The target was ferrous iron transport protein A from the TACK group, and the binder was a nanobody, numbered sequentially along its chain.

Target sequence: MEAVSLDSVREGARVTVLQINGDGWVRRLYQMGVLPGSKLEVVFNRGFGPLIVRVGDTEISIGRGIARKILVRVDES

Starting nanobody: QVQLQESGGGLVQAGGSLRLSCAVSGSFFGIHYVDWYRQAPGKQRELVASLSSGGNTLYADSVKGRFTITRDNAKNTVYLQMNSLKPEDTAVYYCHAVVALDPDGLIVKRYWGQGTQVTVSS

Every structure and binding outcome described here was predicted by computation, and none was measured.

Leu106→Met, in the nanobody's CDR3, was predicted to boost binding. Leucine had rested against the target's helical Arg28 and Met32 while its backbone hydrogen-bonded to that of target Ser61. Methionine kept these contacts and also reached target Ile60, although the binder's His96 lost touch with target Phe44. The longer, more flexible side chain probably fitted better between helix and strand. This design became the parent sequence.

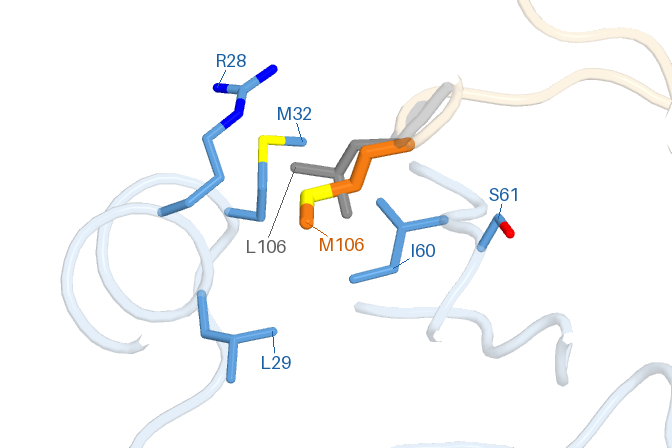
Leu106→Met near target Arg28, Met32, Ile60 and Ser61, with the old side chain in gray, the new one in orange and target residues in blue. These views use one predicted model apiece and draw its polar contacts as dashes; the text counts only contacts that most of the models share.

Leu58→Trp, in CDR2, left computed binding about the same. Both side chains lay against Phe48 in a target loop, and the binder's Leu47 picked up a contact with target Arg46. The larger ring found no new partner, and the substitution was not kept.

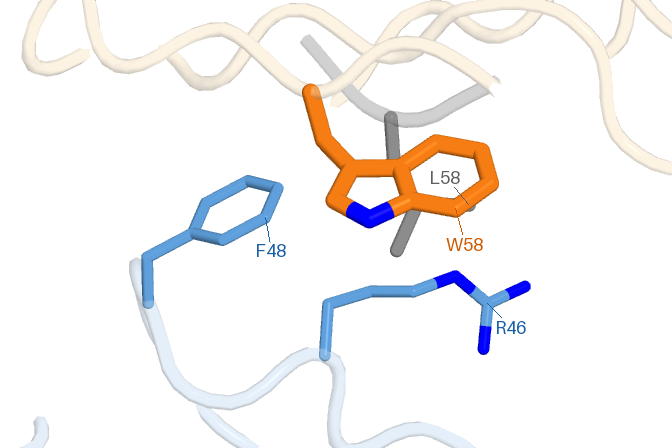
Leu58→Trp beside target Arg46 and Phe48.

With Ser52→Thr, also in CDR2, the design ranked about level with the parent sequence. Threonine touched target Phe48 as serine had, while the binder's Tyr33 stopped packing on that ring. An extra methyl group apparently offered little, and serine stayed.

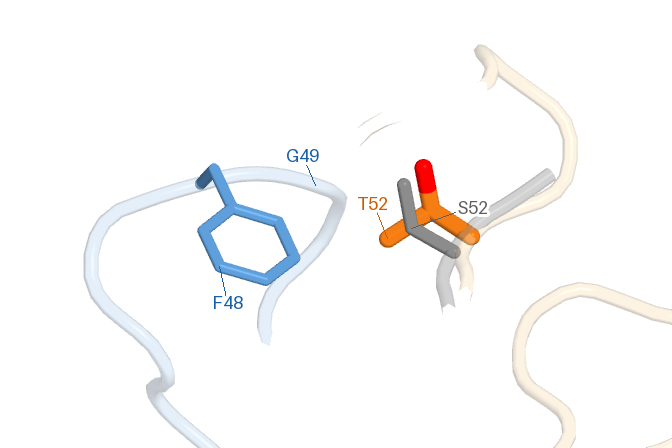
Ser52→Thr next to target Phe48 and Gly49.

Tyr33→Trp, in CDR1, was predicted to bind more weakly. Tyrosine had lain against target Phe44, Phe48, Gly49 and Pro50 and hydrogen-bonded to the backbone at Phe48 and Pro50. Tryptophan touched Phe44, Pro50 and Ile52 but made neither bond. A new hydrogen bond from the binder's Ser50 to target Arg46 did not compensate, suggesting that the loop needed tyrosine's particular shape and hydroxyl.

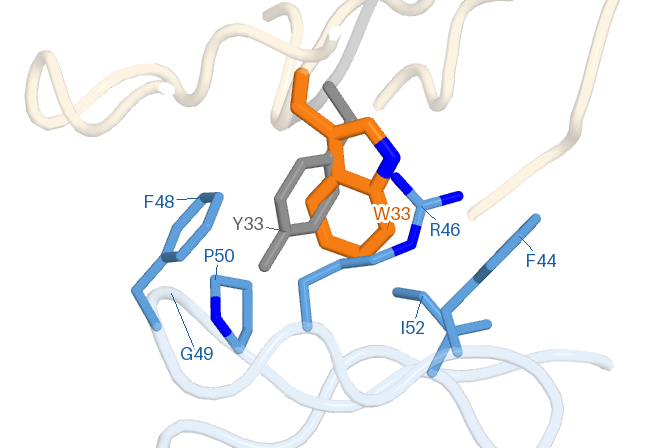
Tyr33→Trp among target Phe44, Arg46, Phe48, Gly49, Pro50 and Ile52.

Val108→Thr, in CDR3, lowered computed binding. Valine had packed against target Ile52 and the strand from Glu59 to Ser61, pairing backbone to backbone with Glu59. Threonine preserved the pairing and added a hydrogen bond to the same backbone, but no longer packed on Ile52 or Glu59. Since the two side chains are similar in shape, the likely cost was putting a hydroxyl in a hydrophobic spot. Valine was retained.

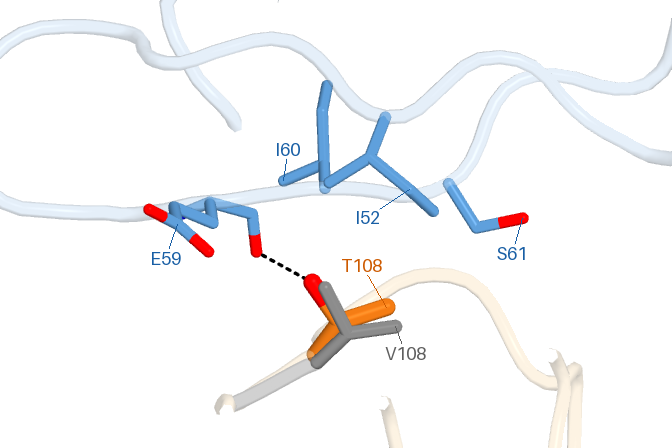
Val108→Thr against target Ile52, Glu59, Ile60 and Ser61.

The design carrying Ser50→Phe, in CDR2, ranked worse. Serine had only grazed target Arg46, whereas phenylalanine contacted Phe44, Arg46 and Phe48. However, the binder's Tyr33 and Ser52 both came away from Phe48, and Tyr33 lost its hydrogen bond to that residue's backbone. The ring seems to have crowded its neighbors.

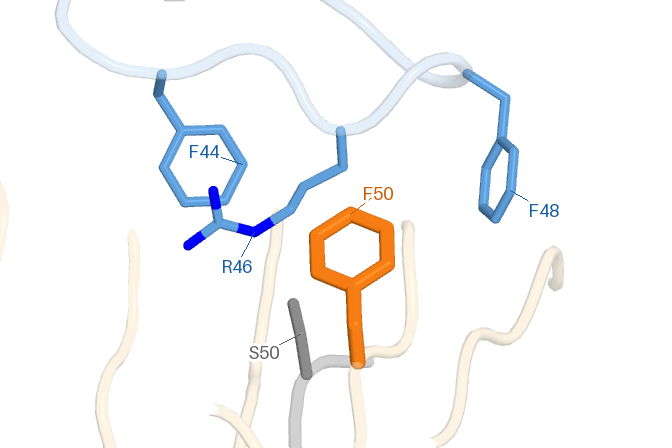
Ser50→Phe facing target Phe44, Arg46 and Phe48.

Ser50→Val was predicted to bind more tightly. Where serine had hardly reached the target, valine packed against Arg46 and Phe48, and Tyr33 kept its hydrogen bonds. Tyr33 traded target Phe44 and Gly49 for Ile52, the binder's His96 and Arg110 gained contact with Phe44, and its Tyr37 lost a hydrogen bond to Arg46. A compact hydrophobic group plausibly filled the gap without crowding it. Val50 joined Met106 in the parent sequence.

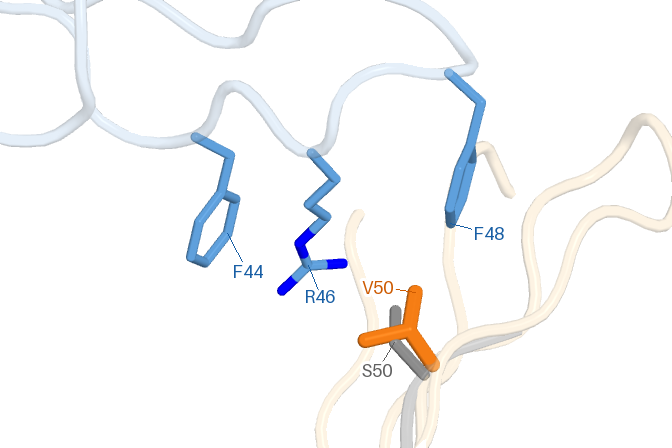
Ser50→Val beside target Phe44, Arg46 and Phe48.

Computed binding went up with His32→Thr/Ser52→Trp/Leu58→Lys. In CDR1, Thr32 kept histidine's contact with target Pro50 but not with Ser61. Trp52 extended across target Phe48, Gly49 and Pro50, where serine had touched only Phe48, and Lys58 lay against Phe48 as leucine had. The binder's Arg110 also gained contact with target Val43. Broader coverage of the loop by tryptophan is a plausible explanation, but no substitution was tested alone, so the credit belongs to the group. All three entered the parent sequence.

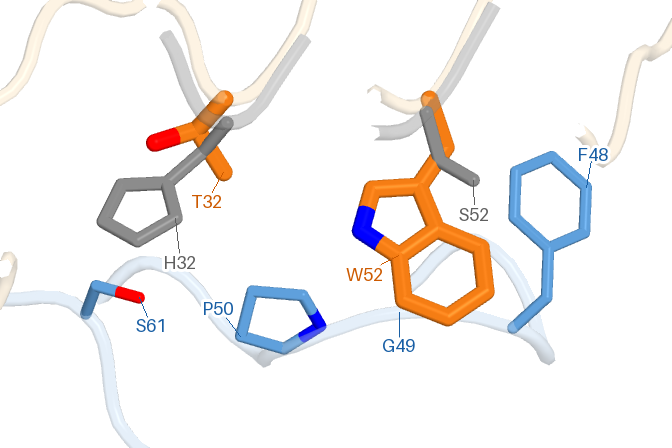
Ser52→Trp and His32→Thr with target Phe48, Gly49, Pro50 and Ser61.

Tyr33→Glu was predicted to diminish binding. In this parent sequence, tyrosine packed on target Arg46, Pro50 and Ile52 and still hydrogen-bonded to the loop backbone. Glutamate replaced all of that with a salt bridge to Arg46, and the binder's Thr32, Val50 and Asn56 each lost contact with part of the loop. A charge pair was apparently a poor exchange for the ring and hydroxyl, perhaps because the binder's Asp35 already paired with Arg46.

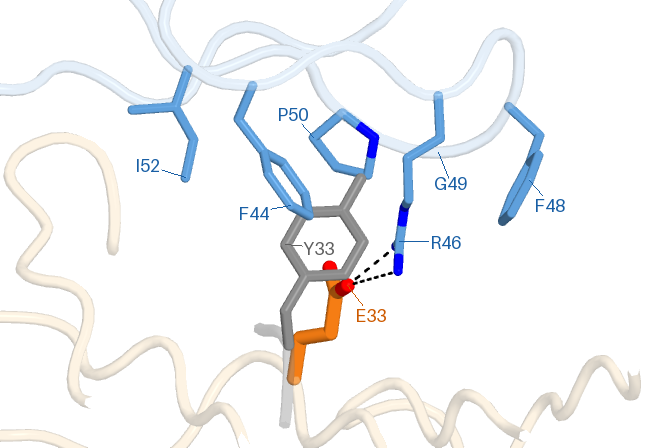
Tyr33→Glu near target Arg46 and the surrounding Phe44, Phe48, Pro50 and Ile52.

Ser53→Gly, in CDR2, made no appreciable difference to computed binding. Neither residue contacted the target consistently, and the parent sequence stayed as it was.

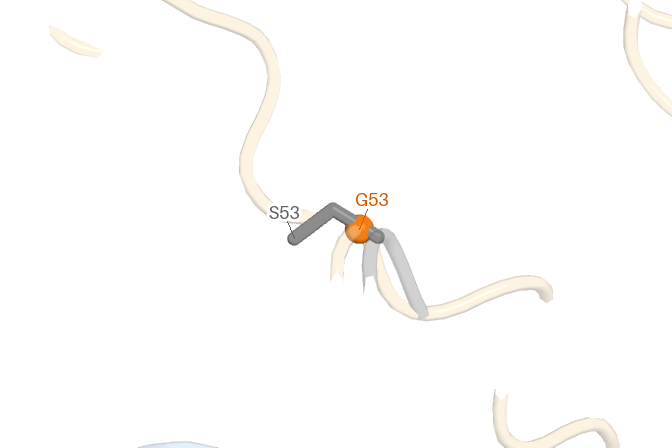
Ser53→Gly, with no target residue near enough to be drawn.

Val50→Ile was predicted to bind about as tightly as the parent sequence. Isoleucine met the same target residues, Arg46 and Phe48. The site seemed to tolerate another carbon without rewarding it, and valine was kept.

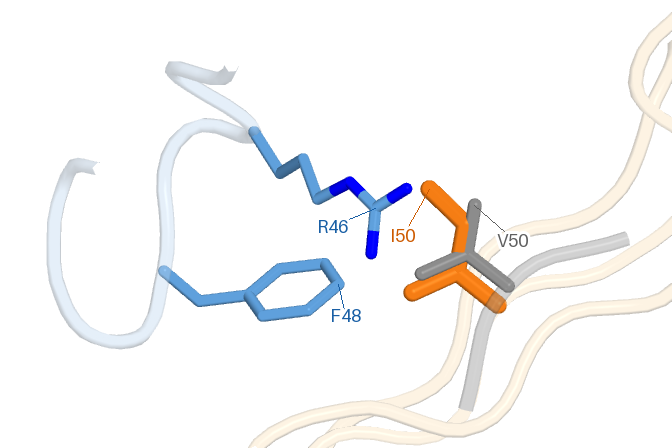
Val50→Ile against target Arg46 and Phe48.

Tyr33→Leu/Asn56→Leu/Lys58→Arg ranked far worse. Leu33 touched only target Phe44, giving up tyrosine's packing and hydrogen bonds along the loop. In CDR2, Leu56 lost asparagine's contact with target Phe48, while Arg58 maintained lysine's. The binder's Thr32, Val50 and Val98 also lost contacts. Removing tyrosine was a likely contributor, given the other results at position 33, but this design could not separate the substitutions.

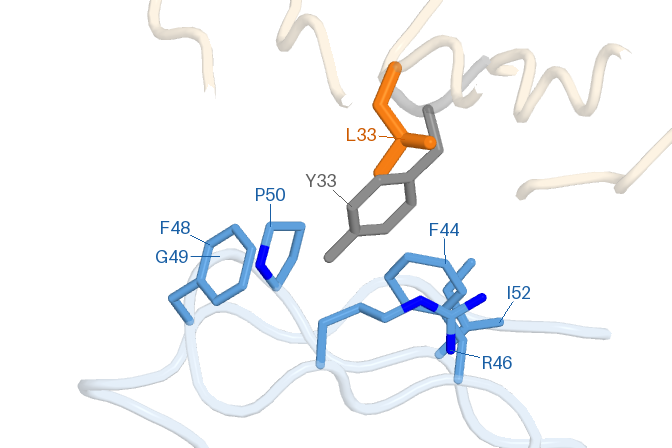
Tyr33→Leu among target Phe44, Arg46, Phe48, Pro50 and Ile52.

Tyr33→Ile alone sent computed binding sharply down. Isoleucine likewise reached only target Phe44, and the binder's Thr32 and Val50 came away from the loop. New interactions with target Arg46 from the binder's Tyr37, Trp52 and Lys58 did not make up the loss. Hydrophobicity was evidently insufficient at position 33, and tyrosine probably also helped seat the loop against neighboring binder residues.

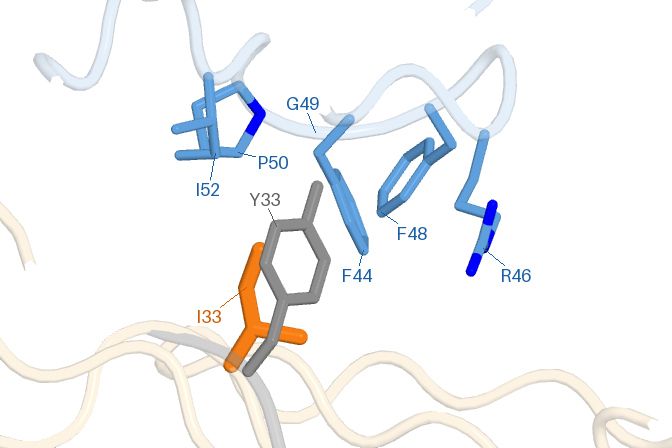
Tyr33→Ile with target Phe44, Arg46, Phe48, Pro50 and Ile52.

Val50→Phe was predicted to bind much more weakly. The ring added target Phe44 to valine's partners, Arg46 and Phe48, and the binder's Tyr37 regained its hydrogen bond to Arg46, but Tyr33 no longer packed on that arginine. These modest shifts did not explain the size of the drop. Still, phenylalanine had disturbed Tyr33 in both backgrounds, consistent with a space that fits valine or isoleucine but not an aromatic ring.

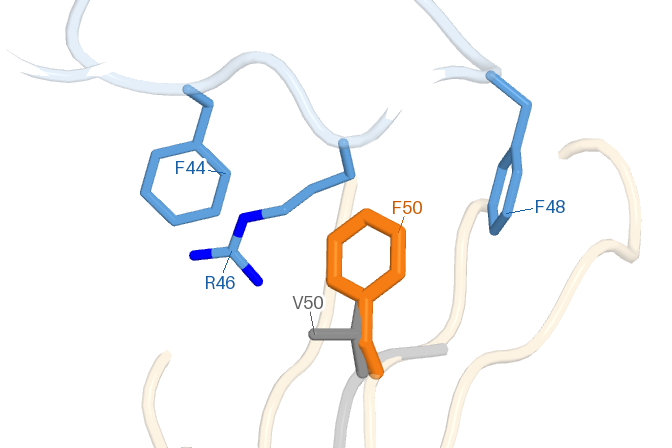
Val50→Phe facing target Phe44, Arg46 and Phe48.

Tyr33→Pro/Asp35→Glu/Val108→Pro ranked far worse, and its placement on the target was too uncertain for contacts to be read. In the parent sequence, Tyr33 had gripped the target loop, Asp35 had formed a salt bridge with target Arg46, and Val108 had paired with the backbone of target Glu59. Proline lacks both tyrosine's hydroxyl and the backbone NH used in strand pairing, and glutamate holds its charge farther out than aspartate. Any of these changes could have contributed.

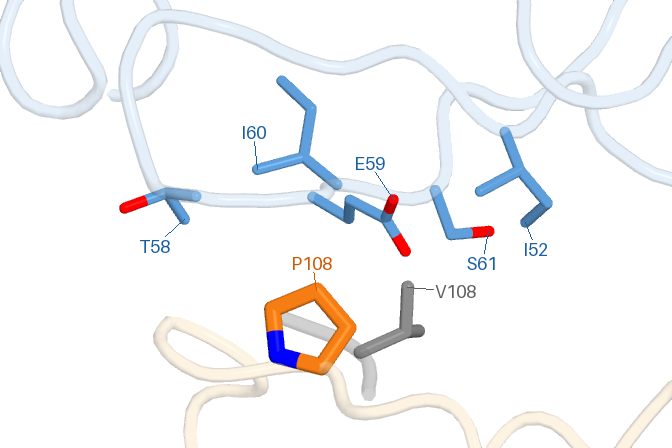
Val108→Pro, with the variant laid onto the parent sequence's pose, near target Ile52, Thr58, Glu59, Ile60 and Ser61.

His96→Arg, in CDR3, was predicted to diminish binding greatly. Arginine packed on target Phe44 as histidine had, but brought a positive charge close to target Arg46. The salt bridge from Asp35 to Arg46 disappeared, as did the packing of Tyr33 on Arg46 and of the binder's Arg110 on Phe44. Repulsion probably pushed Arg46 away from its partners, and histidine was retained.

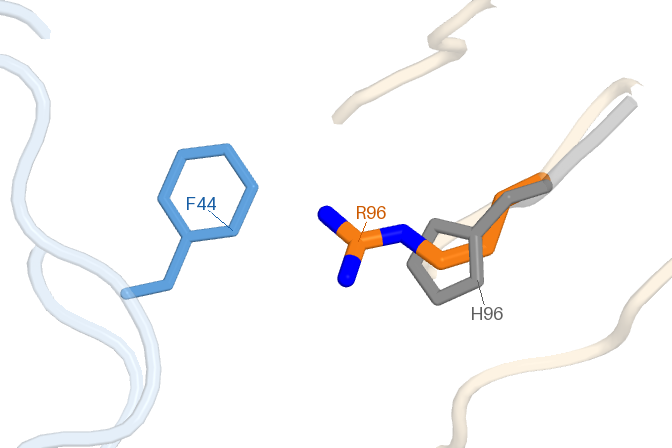
His96→Arg beside target Phe44.

The best design overall was the parent sequence carrying His32→Thr/Ser50→Val/Ser52→Trp/Leu58→Lys/Leu106→Met. It ranked far better than the starting nanobody, and its interface was predicted with confidence.

Final sequence: QVQLQESGGGLVQAGGSLRLSCAVSGSFFGITYVDWYRQAPGKQRELVAVLWSGGNTKYADSVKGRFTITRDNAKNTVYLQMNSLKPEDTAVYYCHAVVALDPDGMIVKRYWGQGTQVTVSS

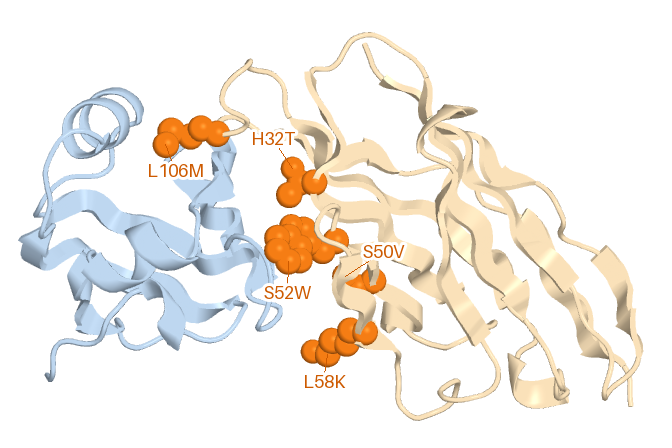
The final complex, with the target in pale blue, the binder in pale orange and the side chains that differ from the start as orange spheres.

The predictions favor a binder that holds both the target's Arg46–Pro50 loop and its Glu59–Ser61 strand. At the loop, they favor tyrosine at binder position 33, supplying a ring for packing and a hydroxyl for the target backbone, and a compact hydrophobic residue, valine or isoleucine, at 50. Asp35 pairs with target Arg46, while His96 and Val98 cover target Phe44. Trp52 and Lys58 lie against target Phe48 and Thr32 against Pro50, though these were favored only as a set.

Along the strand, the predictions favor backbone pairing from binder positions 106 and 108, with methionine at 106 reaching target Ile60 and nonpolar valine at 108 meeting target Ile52. Around this core, the binder's Ile107 touches target Met32, Arg110 pairs with target Glu59, and an aspartate (Asp102 in the final design, Asp104 at the start) pairs with target Arg28, although none of these was varied. The predictions weigh against replacing Tyr33, an aromatic ring at 50, a polar side chain at 108, and a positive charge at 96 beside the target's Arg46.